User: The surface that the binder covers on the YbaY family lipoprotein from Nocardia wallacei combines exposed strands with loops, and puts arginines beside greasy valines.
Target sequence: MTTSASAVVSGEIVFDASATPRSDATVRVTISDVGRADAAAVEVARLDLADVTVKPGETLRFEITVAAVDPRAHYQVRVHVDATGSGAVKSGDQVSVESIPVLTRGHPDRVRVRVREV
Starting binder: QIKIDIEEVLKLSIKELIEKVRKLGKDDPSLKDYLIAIKFLAKKFGKSKEDIEIVLKKNGEAFFIILQIIEITPNEEFAKKVFKKALEKAKQ

Predicted structure:
């Protein structure tokens, strides 16, 4: 039985233990296909969690859906904690610190994403 | 085990580098991220091979963070500051 189907990636974001506490941050989770030969990562899913209170060292649960999974793709989860709402990465924001593969080629659909204040 | 010479990274395109890695039989997506960040730091920021190697060995997270800064907002001055801080920490 073979279908082309959506898939859900879930997990926890672990905020930087040394981070400045923030209110009203936007936490942006993206899934990108990083396996395309001569191109930068291509975003295939995005989740914006508005009005998040960021406390050092705490976790935030998330679920994000990839609409049509390509079994040959190399999916990675990335997180941007956007303290200002600008969409740009600025001083005081947090970003994920490691490549976290998901969904395809034996990789999990539940992950833990550490972020670090920049 | 894949070993990539920084001189070679600077000379080859991203497509050529990925093809080379695939011919070795190792398809590691995180290696692509490091190659892109190394190429950006060397070519756009003028960072020396030696400084890039020190950070890569001692503080590899910095390359992934720099890649995300570049992808989300191409803020070269901020990315330079992040690398400088990472280099200082790596030398301690």
């Amino acid at each position: 039985m073979t279908t082309s189907a959506s898939a859900v990636v879930s997990g926890e974001i672990v905020f930087d233990a040394s981070a400045t506490p923030r209110s009203d941050a936007t936490v942006r989770v993206t899934i990108s296909d990083v396996g395309r030969a001569d191109a930068a990562a291509v975003e295939v899913a995005r989740l914006d969690l508005a009005d998040v209170t960021v406390k050092p060292g705490e976790t935030l649960r998330f679920e994000i859906t990839v609409a049509a999974v390509d079994p040959r793709a190399h999916y990675q989860v990335r997180v941007h904690v956007d303290a200002t709402g600008s969409g740009a990465v600025k001083s005081g924001d947090q970003v994920s610190v490691e490549s976290i593969p998901v969904l395809t080629r034996g990789h999990p659909d539940r992950v833990r994403v550490r972020v670090r204040e920049v | 085990q894949i070993k990539i010479d920084i001189e070679e990274v600077l000379k080859l395109s991203i497509k050529e580098l990925i093809e080379k890695v695939r011919k070795l039989g190792k398809d590691d997506p995180s290696l692509k991220d490091y190659l892109i960040a190394i190429k950006f730091l060397a070519k756009k920021f003028g960072k020396s091979k030696e400084d890039i190697e020190i950070v890569l060995k001692k503080n590899g997270e910095a390359f992934f963070i720099i890649l995300q800064i570049i992808e989300i907002t191409p803020n070269e001055e901020f990315a330079k500051k992040v690398f400088k801080k990472a280099l200082e920490k790596a030398k301690q």
How does this starting design, the first baseline, sit on that surface?

Reply: Every structure and outcome here comes from a prediction model's view of the interface; nothing was measured in a lab. In the model, binder helix 5 runs through the middle. Its E61 forms salt bridges with target R114 and R116, F64 packs along R78 and S96 to S99, and Q68 hydrogen-bonds to S96. E71 pairs with R78, as does D33 on helix 3. Binder K15, I18, R22 and K32 reach the target loop from V34 to A39, while I72 and F78 cover the area around V89.

User: The first round changes three helix 5 residues together: E61S, Q68Y and I72L. How does it fare?

Reply: It is predicted to bind far worse, so the baseline stays. E61 held R114 and R116, Q68 held S96, and I72 packed on A88 and V89. The model no longer places the variant confidently, so its new contacts can't be read. Serine has no charge to offer the two arginines, which may contribute, but the three changes can't be separated.

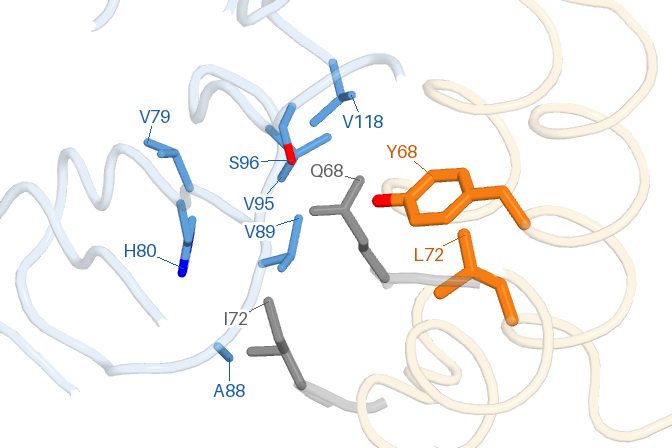
Q68Y and I72L laid onto the earlier design's pose, with the old side chains gray, the new ones orange and target residues including V89, V95 and S96 blue. These views use one predicted model apiece and draw its polar contacts as dashes; the text follows the consensus of the predictions, so the two can differ.

User: Next, K15R on helix 2 comes with E71K and I72V on helix 5. Does that help?

Reply: No, this variant ranks lower, and the baseline is kept. K15 packed on D38, E71 paired with R78, and I72 sat on A88 and V89. The new pose is too uncertain to show what replaces them. K15R keeps its positive charge, whereas E71K reverses one next to an arginine, a likely but unproven source of trouble.

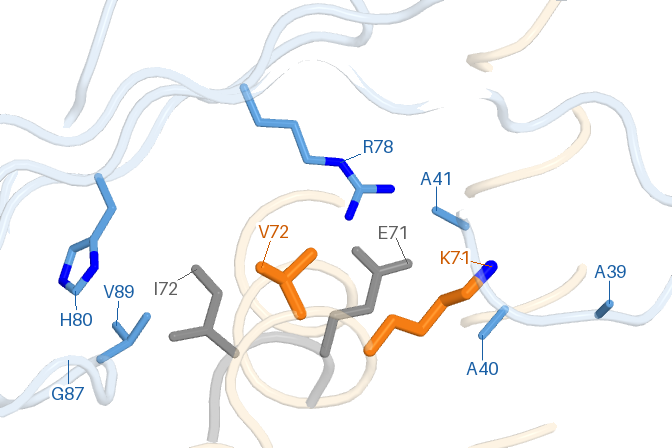
E71K and I72V, with target residues including R78, H80 and V89.

User: What about L67F and Q68M on helix 5, with F78I on helix 6?

Reply: The trio underperforms by a wide margin in silico, and the baseline doesn't move. L67 only grazed R78, but Q68 hydrogen-bonded to S96 and F78 packed on V89, K90, S91 and V118. No reliable pose emerges for the variant. Methionine can't replace glutamine's hydrogen bonds, a plausible part of the loss, though the other two changes may matter too.

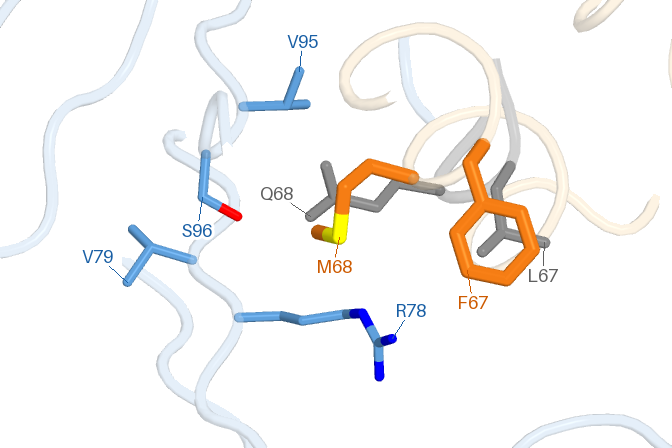
L67F and Q68M, with target residues R78, V79, V95 and S96.

User: Now P29D and I36L on helix 3, together with F78L on helix 6?

Reply: This set outperforms the baseline in silico and becomes the new one, carrying all three changes forward. P29 had packed on H74. D29 hydrogen-bonds to H74, forms a salt bridge with R105, and makes a hydrogen bond to Q76 through its own backbone. L78 keeps the contacts of F78, and I36L touches nothing on the target either way. An acid facing an arginine is a sensible reason for the gain, but the credit belongs to the set.

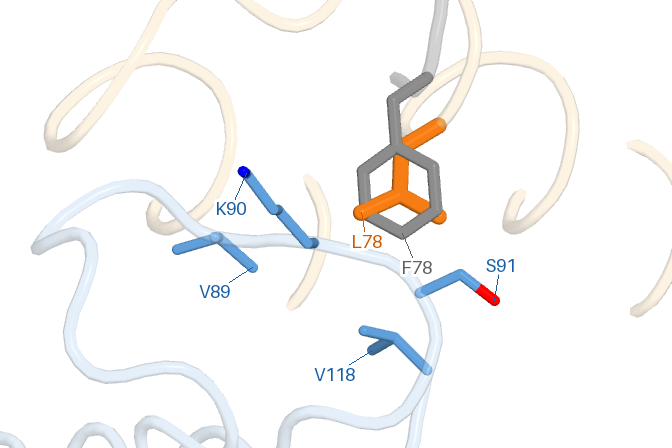
F78L, with target residues V89, K90, S91 and V118.

User: On that baseline, F64H on helix 5 joins N75S in the following loop and L78M on helix 6. Better or worse?

Reply: Far worse, by prediction, and the baseline holds. F64 packed across R78 and S96 to S99, N75 hydrogen-bonded to the backbone of V89, and L78 covered V89 to S91 and V118. The variant's placement is not dependable. Histidine is more polar than phenylalanine and may suit this greasy contact less well, but the round doesn't isolate it.

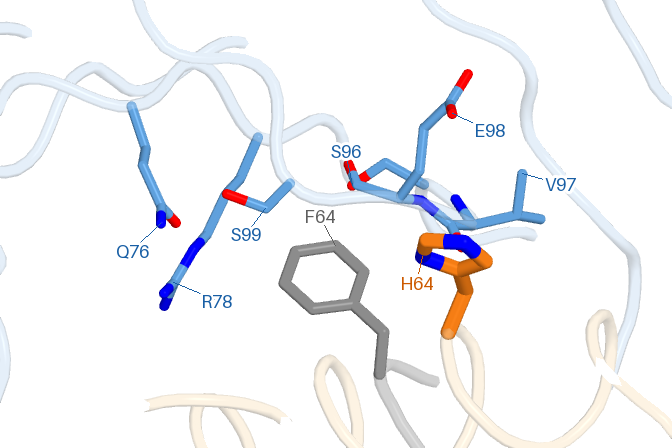
F64H laid onto the earlier design's pose, with target residues Q76, R78 and S96 to S99.

User: What does E71K do alone?

Reply: It is expected to be a weaker binder, so the glutamate stays. This time the cause is isolated to one residue: the salt bridge with R78 goes, and a lysine sits near that arginine instead. Repulsion between like charges is the likely reason. D29 also loses its contacts with Q76 and R105, while D33 gains a hydrogen bond to S99.

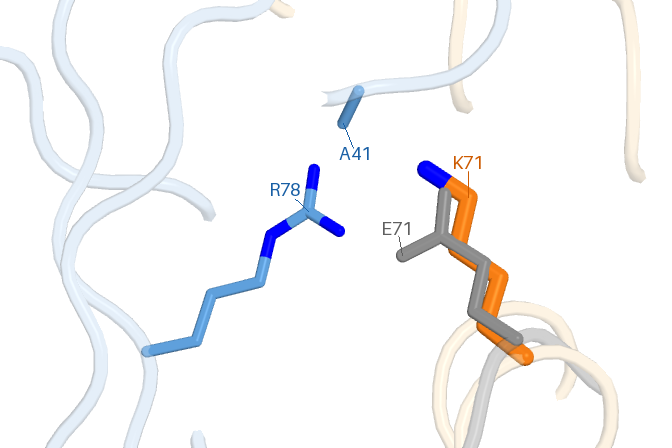
E71K, with target residues A41 and R78.

User: And F64Y, also alone?

Reply: It ranks level with the baseline, which is left unchanged. Y64 keeps the whole packing surface of F64, from R78 to S99, and adds a hydrogen bond to R78. That extra bond brings no predicted gain, perhaps because the aromatic ring was already doing most of the work.

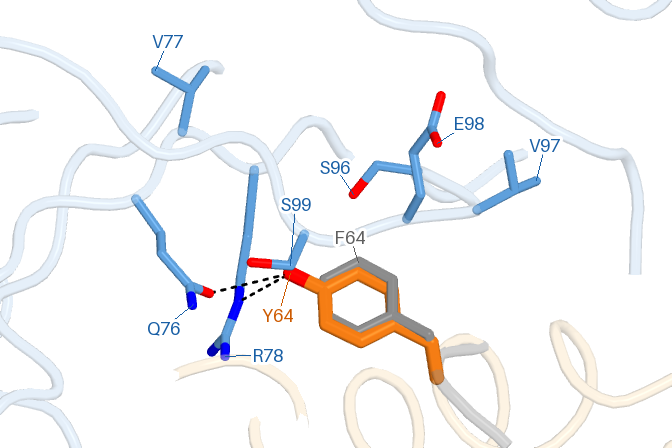
F64Y, with target residues Q76 to R78 and S96 to S99.

User: How about F64M with two helix 3 changes, S30G and K32Q?

Reply: Predicted binding is essentially unchanged, and none of the three is adopted. M64 still packs on V97, E98 and S99 but leaves R78 and S96. Q32 hydrogen-bonds to the backbone of A39, where K32 had reached V34 and R36. Position 30 only brushes the target in both versions. D29 trades its Q76 bond for packing on P101 and H107, so gains and losses may roughly cancel.

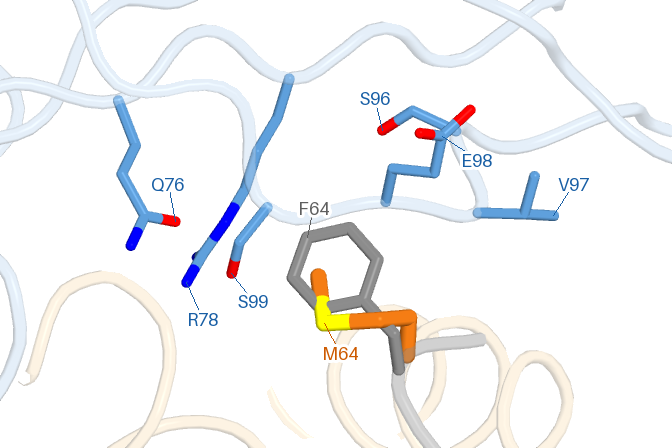
F64M, with target residues Q76, R78 and S96 to S99.

User: Then S30Y on helix 3, with E61I and I69W on helix 5?

Reply: This is predicted to diminish binding severely; the baseline remains. S30 made little contact, but E61 bridged R114 and R116, and I69 packed on V89. The model finds no trustworthy pose for the variant. Isoleucine can't form salt bridges, which probably hurts, though two bulky aromatics arrive at the same time and could be at fault.

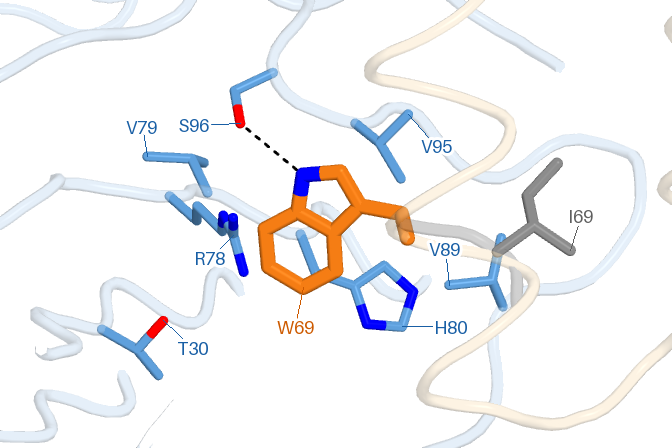
I69W, with target residues including R78, H80, V89 and V95.

User: What if F64 becomes isoleucine, F64I, with nothing else changed?

Reply: The change is predicted to boost binding, and F64I joins the baseline. I64 touches only V97 and E98, fewer residues than F64 did, so its own contacts don't explain the gain. Elsewhere, Q68 now packs on R78 and D33 hydrogen-bonds to S99. A smaller greasy side chain may let these neighbors settle better.

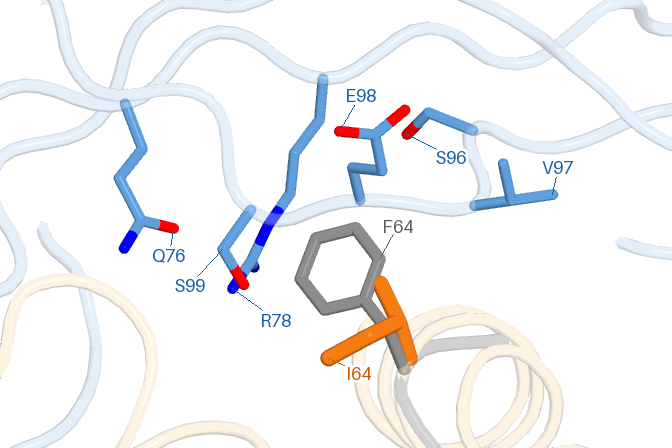
F64I, with target residues Q76, R78 and S96 to S99.

User: From there, V21A on helix 2 is combined with I64M and I72T on helix 5. Where does that land?

Reply: Much lower in the predicted ranking, so I64 and the rest of the baseline stay. M64 keeps V97 and E98 and adds S99. T72 gives up H80 but gains a hydrogen bond to the backbone of V89. V21A has no steady target contact before or after. D29 loses Q76 and R105, and K32 loses R36, which fits a weaker interface but doesn't show which change is to blame.

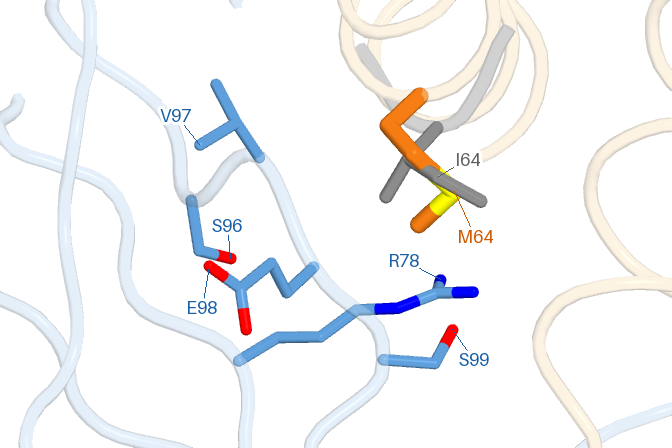
I64M, with target residues R78 and S96 to S99.

User: R22E on helix 2, A62D on helix 5 and T73N in the loop after it: what do they do together?

Reply: They are expected to make a far weaker binder, and the baseline is retained. R22 hydrogen-bonded to the backbone of G35, T73 packed on A88, and A62 had no steady contact. The new pose isn't confident. R22E reverses a charge at the loop, but nothing here shows which change does the damage.

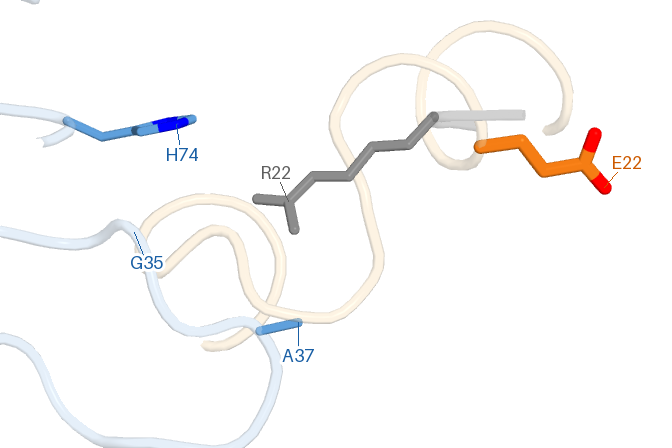
R22E laid onto the earlier design's pose, with target residues G35, A37 and H74.

User: And E61K with Q68I on helix 5, plus L78M on helix 6?

Reply: The combination ranks far below the baseline, which stays put. E61 paired with R114 and R116, Q68 bonded to S96 and packed on R78, and L78 covered V89 to S91 and V118. Again the pose is unreliable. A lysine facing two arginines should repel them, and isoleucine can't keep glutamine's hydrogen bonds; either could contribute.

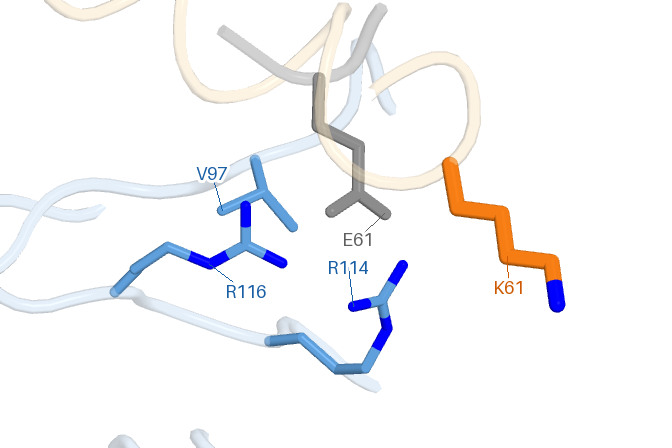
E61K laid onto the earlier design's pose, with target residues V97, R114 and R116.

User: I54E is a single change on helix 4. Does it matter?

Reply: A great deal: it is predicted to bind far worse, and I54 is kept. I54 has no steady target contact, so the interface doesn't explain the drop. The greasy residue may instead help hold the binder's own helices together, where a charge would be unwelcome. The variant's pose is uncertain.

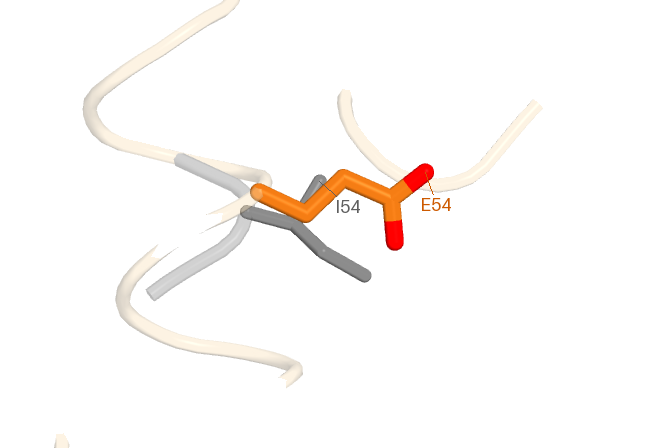
I54E laid onto the earlier design's pose, with no target residue close enough to draw.

User: Now A62D and I72T on helix 5, with T73N in the loop beside them?

Reply: This trio outperforms the baseline in silico, and all three changes are carried forward. D62 forms a salt bridge with R116 where A62 had no steady contact. T72 and N73 both hydrogen-bond to the backbone of V89, in place of the earlier packing of I72 on H80 and V89 and of T73 on A88; T72 now packs on A88. N75 loses its own bond to V89. New polar and charged partners plausibly explain the gain, which the three changes share.

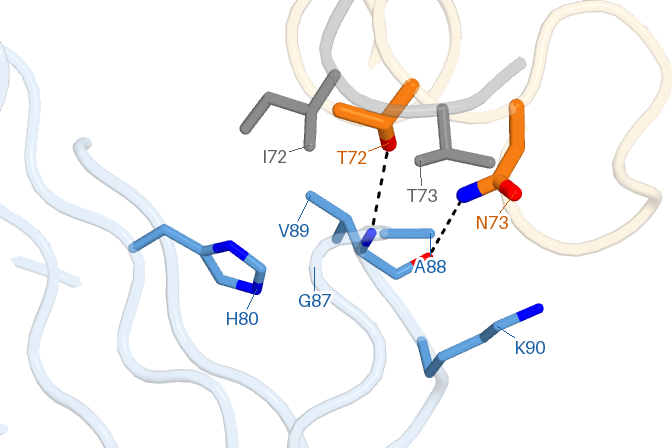
I72T and T73N, with target residues H80, G87, A88, V89 and K90.

User: What does I14N on helix 2 do by itself?

Reply: It underperforms in silico, so I14 stays. I14 merely brushed A37, and N14 has no steady contact. K32 swaps its bonds to R36 and A39 for one to V34, and D29 loses its Q76 bond. Putting a polar side chain in a greasy one's place may unsettle this side of the binder.

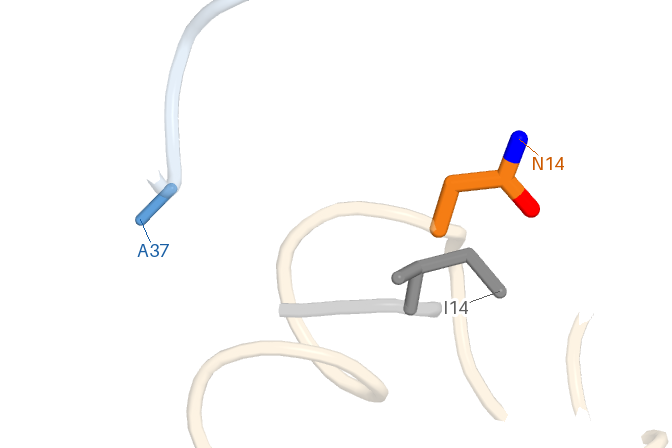
I14N, with target residue A37.

User: And I14N again, this time with R22E on helix 2 and F40L on helix 3?

Reply: This version is also predicted to bind worse, leaving the baseline as it was. N14 packs on D38, and E22 gains a salt bridge with R36, where R22 had only grazed G35 and H74. F40L has no steady target contact. K32 loses R36 and A39, and L78 loses V118. The new bridge evidently doesn't make up for the rest, and I14N alone already ranked lower.

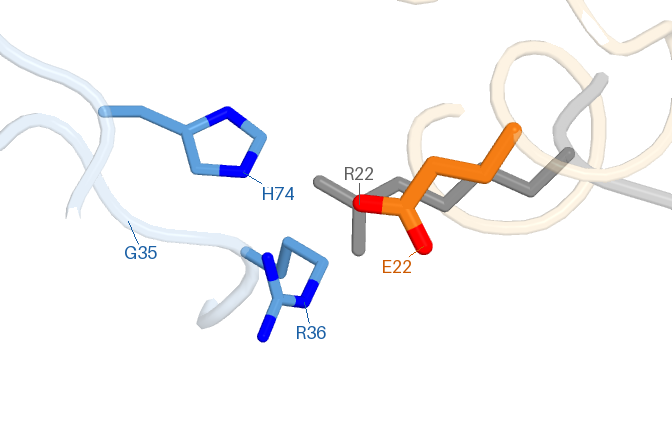
R22E, with target residues G35, R36 and H74.

User: So which design comes out on top?

Reply: The one that took on A62D, I72T and T73N, on top of P29D, I36L, F78L and F64I. It ranks far above the starting design in the predictions.
Best design: QIKIDIEEVLKLSIKELIEKVRKLGKDDDSLKDYLLAIKFLAKKFGKSKEDIEIVLKKNGEDFIIILQIIETNPNEELAKKVFKKALEKAKQ

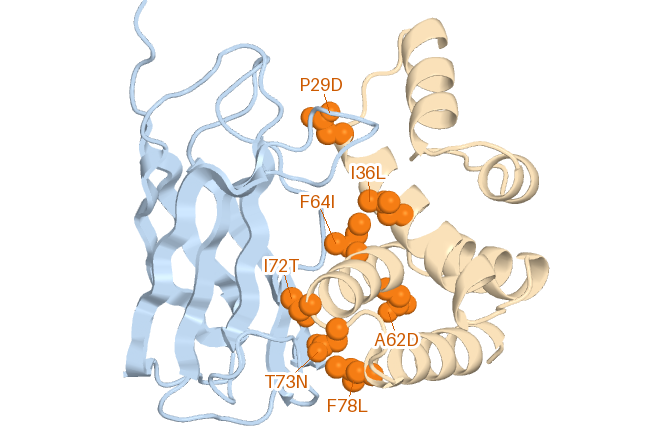
The whole complex, target pale blue and binder pale orange, with the side chains that differ from the start as orange spheres.

User: What does this target want from a binder?

Reply: The predictions favor acids facing its arginines. E71 opposite R78 has the firmest support, since lysine there ranks lower even alone. E61 opposite R114 and R116 looks equally fitting, but serine, isoleucine and lysine were tried only in company. D29 near R105 and D62 near R116 arrived in successful sets, so their separate worth is unknown.

At 64, a compact greasy residue is favored: isoleucine beats phenylalanine in a direct test, while tyrosine only matches phenylalanine. At 68, keep glutamine for its bond to S96; tyrosine, methionine and isoleucine all came in sets that fell far behind. Around V89, T72 and N73 offer hydrogen bonds and L78 offers packing, again with shared credit. T72 also appeared in a set that failed, so its value may depend on its neighbors.

On the loop side, K32 reaches the backbone of R36 and A39, while K15 and I18 pack nearby. Avoid lysine at 71 and, more tentatively, at 61. Leave I14 and I54 greasy: each polar or charged swap ranked lower alone, although neither residue has a firm hold on the target.